# Reshaping a nanobody against a syntaxin-8-like protein

The target is a syntaxin-8-like protein from Neognathae, the group that includes most living birds, and the sequence used here may be a single domain of it. The binding site lies across neighbouring helices and takes in the loops at both ends of the chain.

Target sequence: PPLVRRLSLYDASCQIAQEIAEKIQERNRYQRNGESSAKLNVVIRSSLQNLREKIDQLKDLLLRAVSTHQVTQLEGDRRQNLVDDLLTRQKQLQASYKNEGPEPDMI

The binder is a nanobody of 117 residues, with three binding loops called CDR1, CDR2 and CDR3.

Starting sequence: QVQLVESGGGLVQAGGSLRLSCAASGIPVSLFDMAWYRQDPGKQRALVARIKVLGSIDYDDSVKGRFTISRDNAKNTVHLQMNSLKPEDTAVYYCNADRPLANENYWGQGTQVTVSS

Predicted structure:
Amino acid sequence: PPLVRRLSLYDASCQIAQEIAEKIQERNRYQRNGESSAKLNVVIRSSLQNLREKIDQLKDLLLRAVSTHQVTQLEGDRRQNLVDDLLTRQKQLQASYKNEGPEPDMI
Amino acid sequence: QVQLVESGGGLVQAGGSLRLSCAASGIPVSLFDMAWYRQDPGKQRALVARIKVLGSIDYDDSVKGRFTISRDNAKNTVHLQMNSLKPEDTAVYYCNADRPLANENYWGQGTQVTVSS
Repeated sequence: PPLVRRLSLYDASCQIAQEIAEKIQERNRYQRNGESSAKLNVVIRSSLQNLREKIDQLKDLLLRAVSTHQVTQLEGDRRQNLVDDLLTRQKQLQASYKNEGPEPDMI
Repeated sequence: QVQLVESGGGLVQAGGSLRLSCAASGIPVSLFDMAWYRQDPGKQRALVARIKVLGSIDYDDSVKGRFTISRDNAKNTVHLQMNSLKPEDTAVYYCNADRPLANENYWGQGTQVTVSS
């Protein structure tokens, strides 16, 4: 069989974020159609929590890499920006889920 | 094998529009920062527009309000809608895919855009 591509923690976090966005769009379609979204809401909430936990793991890994000189300060700053982008996206997704704000863009 | 194939370039009069397309194979566009760059003769490629993995978009100041980048994950394509074209927009345009935190960066062959007065 072909080799399965290994996903980093960052890649996995981005994939989870994309899946949440898709599920929010699906939830909105159910509601527009007058259908129950209760089971989907449970999945969305648990996925939002999972994403937050992975972001926390990324923060911890970055702190350790910087403090043990595994990366330069410049590379550490670049990675911090990526983690901040994930946190911003998580907040956007949570707001879309809660507030009926703008539907998240498909990633 | 990874391939990015641009299309949609050509000759257009000033004030006109073009829509560039980039069809990706071998990678999912959803996991890459996707971008359009331009290249003038003798110069380095310059960023025109980027849509990041997480959905945020950057534009060069000279194209803001005139160009729109978009991504279609289902079709695995990226587009650049170019409106209100000016002669200064004449260049070869390249599709770029870059994966954050990985050593994966890919370029297309380029498509010529020529805007006549």

Numbering runs sequentially along each chain and follows no antibody scheme. All structures and binding changes here are computed, not measured in the lab. Each mutant is built on the best design so far, called the reference, and is compared with it.

At the start, the binder's Val53 and Leu54 in CDR2 rest on the target's Cys14. In CDR3, Pro100 and Leu101 lie against the target's Tyr10 and Leu82, while Arg99 forms a salt bridge with its Asp11.

## V53P/D58E

The V53P/D58E form of the binder is predicted to grip the target less tightly. In the reference, Val53 rests on the target's Cys14, and Asp58, also in CDR2, has no steady contact. The mutant has no reliable pose to inspect. Proline restricts the backbone and removes its amide hydrogen, so it may distort the loop, though a part for Glu58 cannot be excluded. The starting design remains the reference.

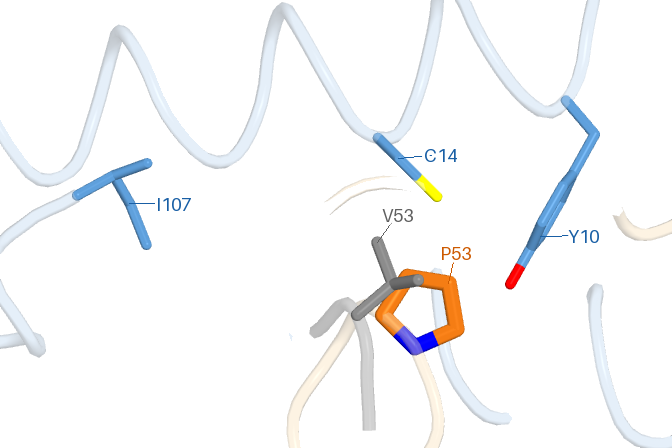
V53P near the target's Tyr10, Cys14 and Ile107, with the old side chain in gray, the new one in orange and target residues in blue. Each close-up shows one of several predicted models, with close polar atoms joined by dashes; only those that persist from model to model count as bonds in the text.

## L31F/L54V

The way I see it, L31F/L54V is a predicted gain for binding. Leu31 in CDR1 has no steady contact, whereas Phe31 lays its ring against the target's Asp11 and Gln15. In CDR2, the shorter Val54 gives up the target's Cys14 and Asp85, keeps Leu86 and Arg89, and adds a backbone hydrogen bond to Arg89.

Elsewhere, the binder's Ser30 gains hydrogen bonds to the target's Gln15 and Gln18, while framework Asn73 loses its bond to the backbone of the target's Ile107. The pair seems to bring CDR1 onto the helix, although neither substitution can take the credit alone. Both are carried forward.

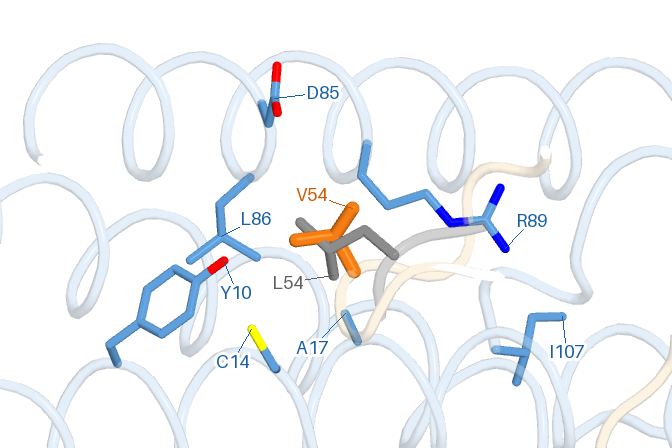
L54V with the target's Cys14, Asp85, Leu86 and Arg89.

## F31Y/R99F

F31Y/R99F is a large loss for predicted binding. The mutant cannot be placed with confidence. Tyr31 adds a hydroxyl to the ring that lies on the target's Asp11 and Gln15, and Phe99 removes the CDR3 charge that pairs with Asp11. Losing that salt bridge is a plausible cause, but both changes affect the same patch. The reference is unchanged.

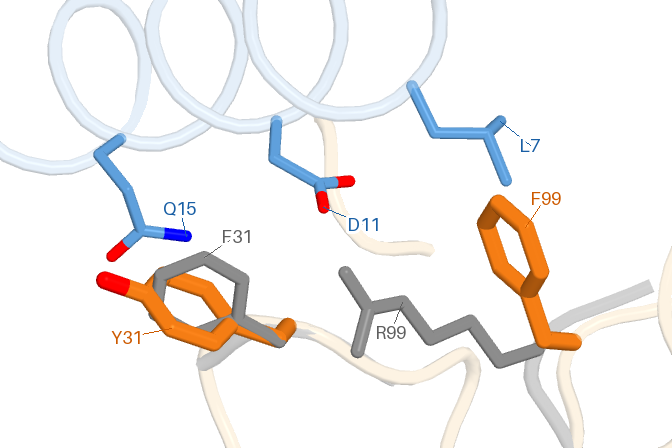
F31Y/R99F overlaid on the reference pose, with the target's Leu7, Asp11 and Gln15.

## S30R/A102D

The S30R/A102D form is predicted to grip the target much more tightly. In CDR1, Arg30 keeps the backbone hydrogen bonds that Ser30 makes to the target's Gln15 and Gln18, and it trades serine's side-chain bond to Gln15 for packing against that residue. Arginine's long side chain may cover this polar surface better. Position 102 in CDR3 has no steady contact before or after, so the contacts hardly explain a gain this large. This mutant becomes the reference.

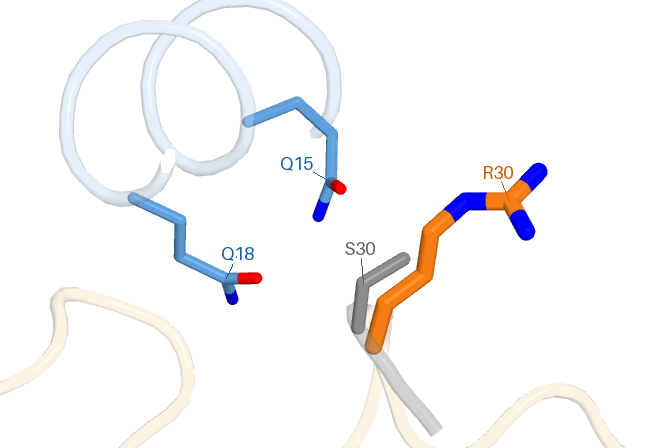
S30R beside the target's Gln15 and Gln18.

## V53I/L101K

As I read the prediction, V53I/L101K is a large loss for binding. In the reference, Val53 sits against the target's Tyr10 and Cys14 and bonds through its backbone to Gln18, while the binder's Leu101 lies on the target's Leu7, Tyr10 and Leu82. The mutant yields no dependable pose. Isoleucine adds only a carbon, whereas lysine brings a positive charge into a hydrophobic patch near the target's Arg78 and Arg79, making it the likelier cause. Neither is kept.

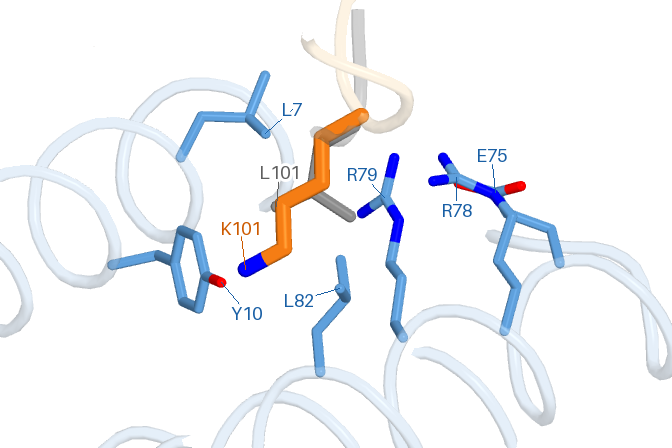
L101K overlaid on the reference pose, with the target's Leu7, Tyr10, Arg78, Arg79 and Leu82.

## R30K/L101H

R30K/L101H is a large loss for computed binding. The complex is too uncertain to show new contacts. Lys30 keeps the positive charge but lacks the flat end of arginine, the residue that lies against the target's Gln15. His101 offers a small polar ring to the target's Leu7, Tyr10 and Leu82, which may suit them less well than leucine does. Either change could be responsible, and the reference stands.

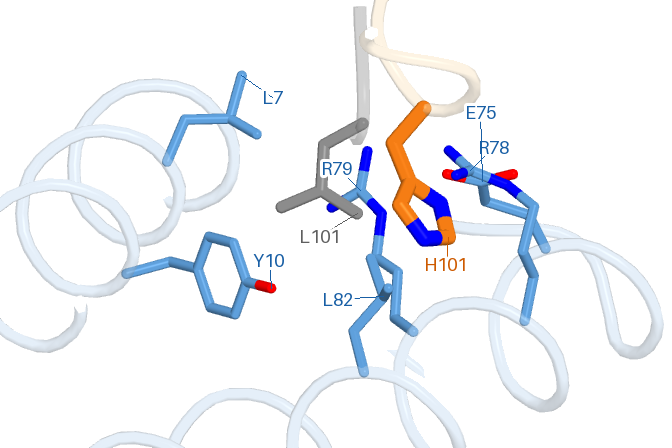
L101H overlaid on the reference pose, with the target's Leu7, Tyr10 and Leu82.

## V53L/G55Q

The V53L/G55Q form is expected to grip the target much less tightly. No clear pose emerges. Leucine branches farther from the backbone than valine and may fit differently against the target's Tyr10 and Cys14. Gly55 only grazes the target's Arg89, but glycine permits backbone angles that other residues resist, so glutamine could strain CDR2. Both substitutions are dropped.

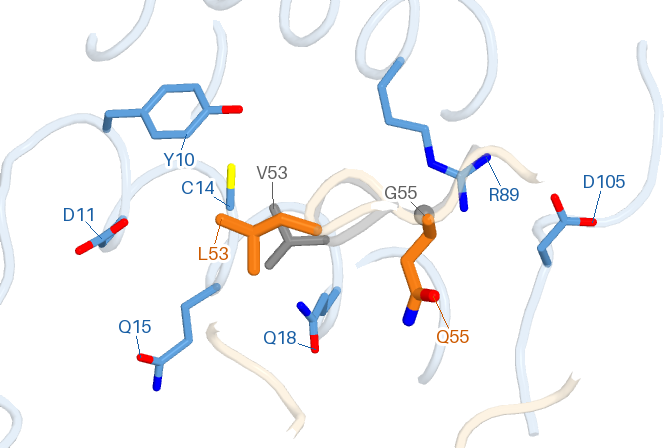
V53L/G55Q with the target's Tyr10, Cys14, Gln18 and Arg89.

## F31W/G55L

To my eye, F31W/G55L is a large predicted loss for binding. Trp31 keeps phenylalanine's contacts with the target's Asp11 and Gln15 and also reaches Leu7. The binder's Leu55 presses on the target's Gln18 and Arg89, where glycine only brushes Arg89. These added contacts do not explain the loss. The extra bulk may strain the loops, and the example shows that touching more of the target need not improve a design. The reference is retained.

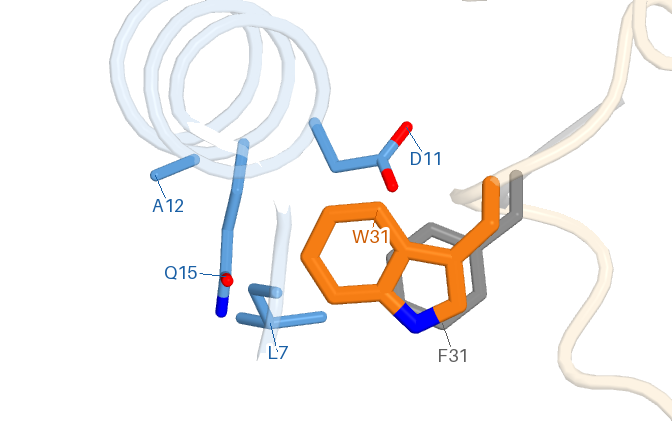
F31W with the target's Leu7, Asp11 and Gln15.

## P100L/N103D

P100L/N103D is a large loss for modelled binding. Pro100 lies against the target's Tyr10 and Leu82, and Asn103, also in CDR3, has no steady contact. The mutant's placement is unresolved. Leucine is still hydrophobic but lacks proline's rigid ring, which may hold the loop in shape. The new charge on Asp103 could also matter. Neither change goes forward.

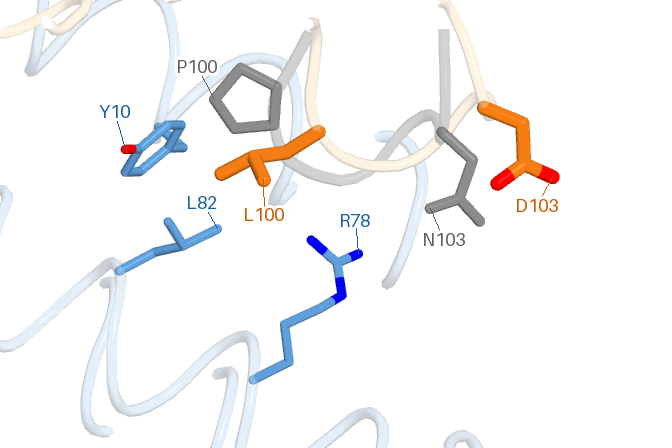
P100L/N103D overlaid on the reference pose, with the target's Tyr10, Arg78 and Leu82.

## V53I/P100M

The V53I/P100M form is predicted to hold the target much less tightly. Both positions border the target's Tyr10 in the reference, and the mutant has no trustworthy pose. Methionine, like leucine, is a flexible replacement for Pro100. This supports the inference that CDR3 benefits from proline's shape, although Ile53 may contribute to the loss. The reference stays.

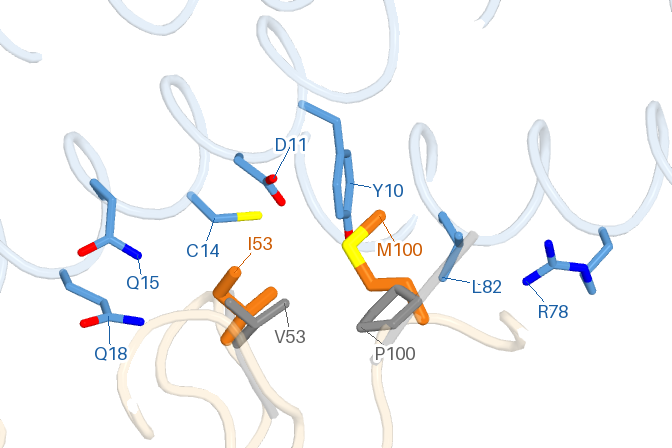
V53I/P100M overlaid on the reference pose, with the target's Tyr10, Cys14, Gln18 and Leu82.

## V54Y/L101D

The way I see it, V54Y/L101D is a large loss for predicted binding. The mutant settles into no convincing pose. Tyrosine may be too bulky for the place where Val54 meets the target's Leu86 and Arg89. Asp101 puts a short, charged side chain into the patch formed by the target's Leu7, Tyr10 and Leu82, echoing the polar lysine and histidine tried there. Both are discarded.

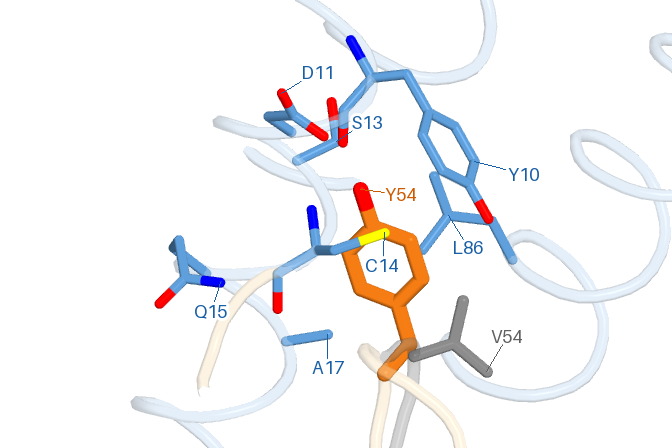
V54Y overlaid on the reference pose, with the target's Tyr10, Cys14, Ala17 and Leu86.

## R30K/K52A

R30K/K52A is a large loss for computed binding. Alanine cannot make the salt bridge that joins Lys52 in CDR2 to the target's Asp85, and Lys30 again replaces the arginine resting on the target's Gln15. With no reliable pose, the lost bridge is a reasonable suspect, but Lys30 has now appeared in both this mutant and another poor one. The reference keeps Arg30 and Lys52.

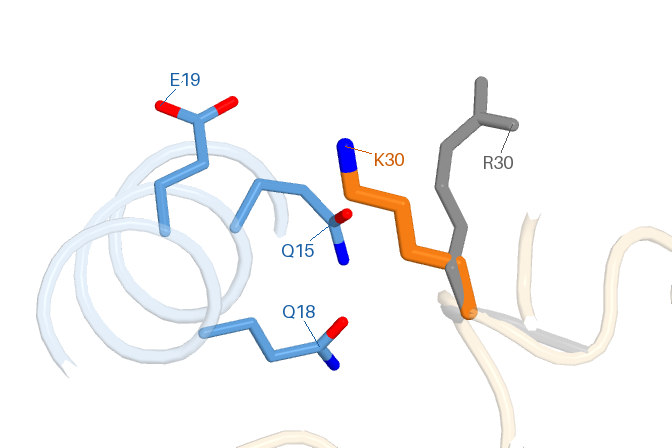
R30K overlaid on the reference pose, with the target's Gln15, Gln18 and Glu19.

## G55S/D102Y

The G55S/D102Y form is predicted to grip the target much less tightly. Ser55 skims the target's Gln18 and Asp105 as well as the Arg89 that glycine brushes. Tyr102 lightly touches the target's Ser8 and Asp11, where the binder's Asp102 has no steady contact. Such faint contacts do not account for the loss. Every replacement of Gly55 has accompanied a large drop, which hints that CDR2 needs glycine here. The reference is unchanged.

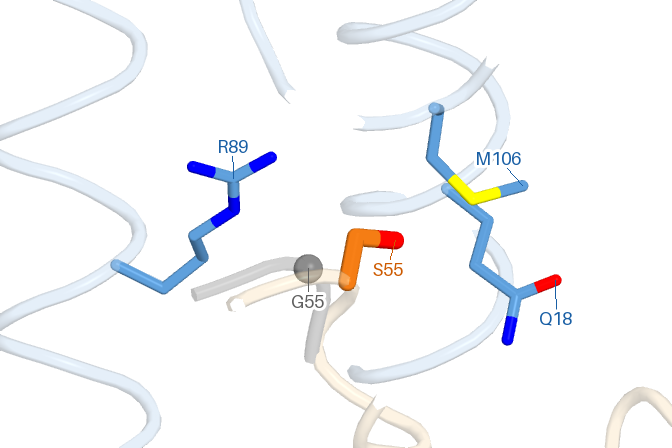
G55S with the target's Gln18, Arg89 and Met106.

## F31T/S56E

As I read it, F31T/S56E is a large predicted loss for binding. Threonine is probably too short to cover the target's Asp11 and Gln15 as Phe31 does. In CDR2, Ser56 just reaches the target's Arg89, and glutamate could in principle pair with that charge, but the pose is too uncertain to show it. Neither substitution is adopted.

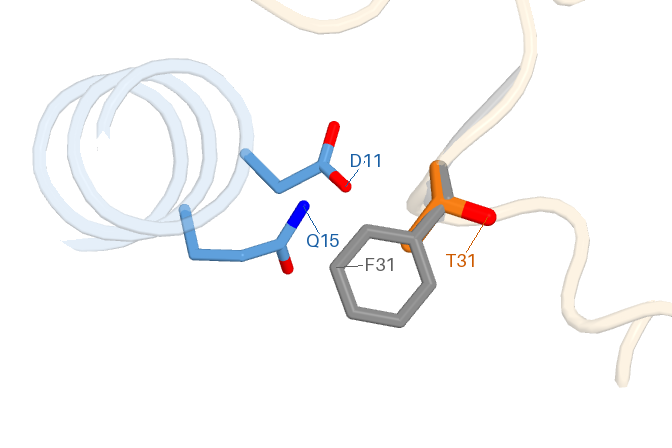
F31T overlaid on the reference pose, with the target's Asp11 and Gln15.

## V53I/L101W

V53I/L101W is a gain for predicted binding. Ile53 preserves valine's contacts with the target's Tyr10, Cys14 and Gln18. Trp101 leaves the target's Leu7 and Leu82, keeps Tyr10, and spreads onto Ser8, Leu58, Arg79 and Val83, with backbone hydrogen bonds to Arg78 and Arg79. Its broad, mostly nonpolar ring appears to fill the space between the helices.

The binder's Arg99 also gains a hydrogen bond to the backbone of the target's Arg6. On the other hand, Phe31 loses its contact with the target's Asp11, and the binder's Asp102 now sits near that like charge.

Because Ile53 is common to this mutant and V53I/L101K, their difference lies at position 101, where tryptophan is far preferable to lysine. Whether Ile53 itself helps is unknown. Both substitutions enter the reference.

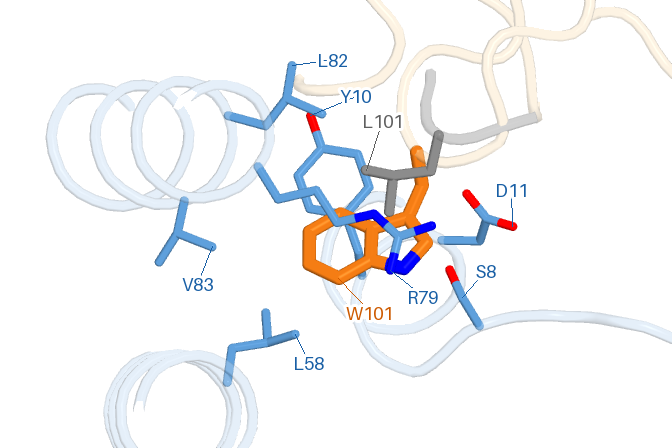
L101W with the target's Ser8, Tyr10, Leu58, Arg79 and Val83.

## F32Y/D102Y

The F32Y/D102Y form is predicted to grip the target more tightly. Phe32 in CDR1 has no steady contact, and Tyr32 only grazes the target's Val4. Tyr102 removes the negative charge near the target's Asp11 and lies against its Arg6 and Ser8. Elsewhere, the binder's Pro28 meets the target's Leu3, Phe31 regains Asp11, and Ile57 makes a backbone hydrogen bond to the target's Asp105.

D102Y also appears in the much poorer G55S/D102Y mutant. Either Ser55 causes that loss, or tyrosine helps only in its new surroundings, which include Trp101 and Tyr32. Both substitutions are kept.

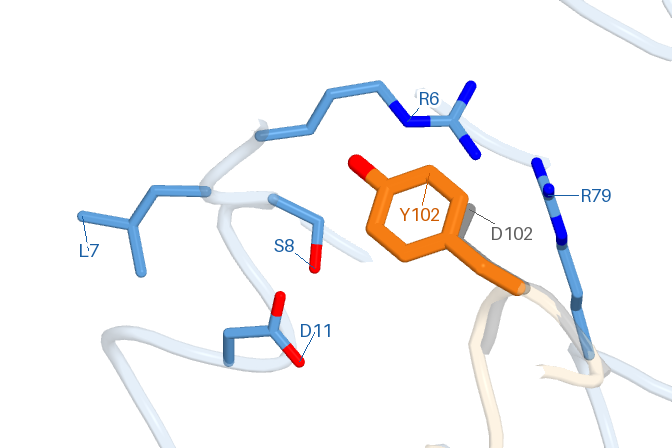
D102Y with the target's Arg6, Ser8 and Asp11.

## The resulting design

The best design overall is this last mutant, which differs from the start by S30R/L31F/F32Y/V53I/L54V/L101W/A102Y. Its predicted binding is far better than the starting design's, and its interface is modelled with confidence.

Final sequence: QVQLVESGGGLVQAGGSLRLSCAASGIPVRFYDMAWYRQDPGKQRALVARIKIVGSIDYDDSVKGRFTISRDNAKNTVHLQMNSLKPEDTAVYYCNADRPWYNENYWGQGTQVTVSS

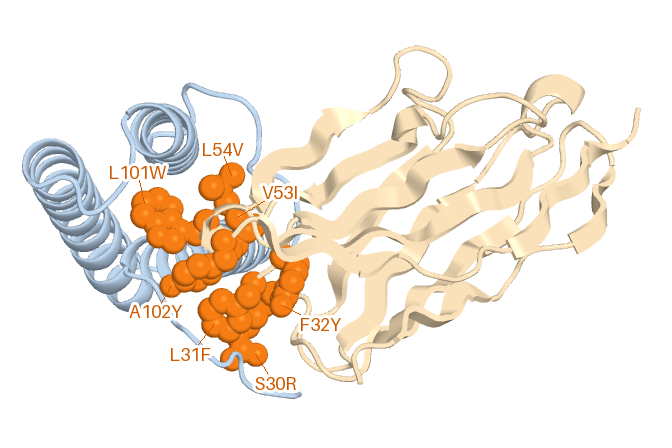
The whole final complex, with the target in pale blue, the binder in pale orange and the side chains that differ from the start as orange spheres.

## What this target wants from a binder

The predictions favor a hydrophobic centre around the target's Tyr10. On the binder, that means a large aromatic tryptophan at 101, a rigid proline at 100, and valine or isoleucine at 53. A compact valine at 54 suits the target's Leu86 and Arg89.

Around this centre, they favor positive charges opposite the target's acids, with Arg99 facing Asp11 and Lys52 facing Asp85. The binder's Arg30 and Phe31 cover the helix near the target's Gln15. Once Trp101 is present, Tyr102, introduced with Tyr32, suits the target's N-terminal loop better than an acid beside Asp11.

The predictions disfavor charged or small polar residues at binder position 101, replacing Pro100 or Gly55, removing either salt bridge, and putting proline at 53 or a bulky ring at 54. They also give no support to exchanging Phe31 for tyrosine, tryptophan or threonine, or Arg30 for lysine. Since the substitutions come in pairs, these preferences are inferences from computed patterns, and real binding remains untested.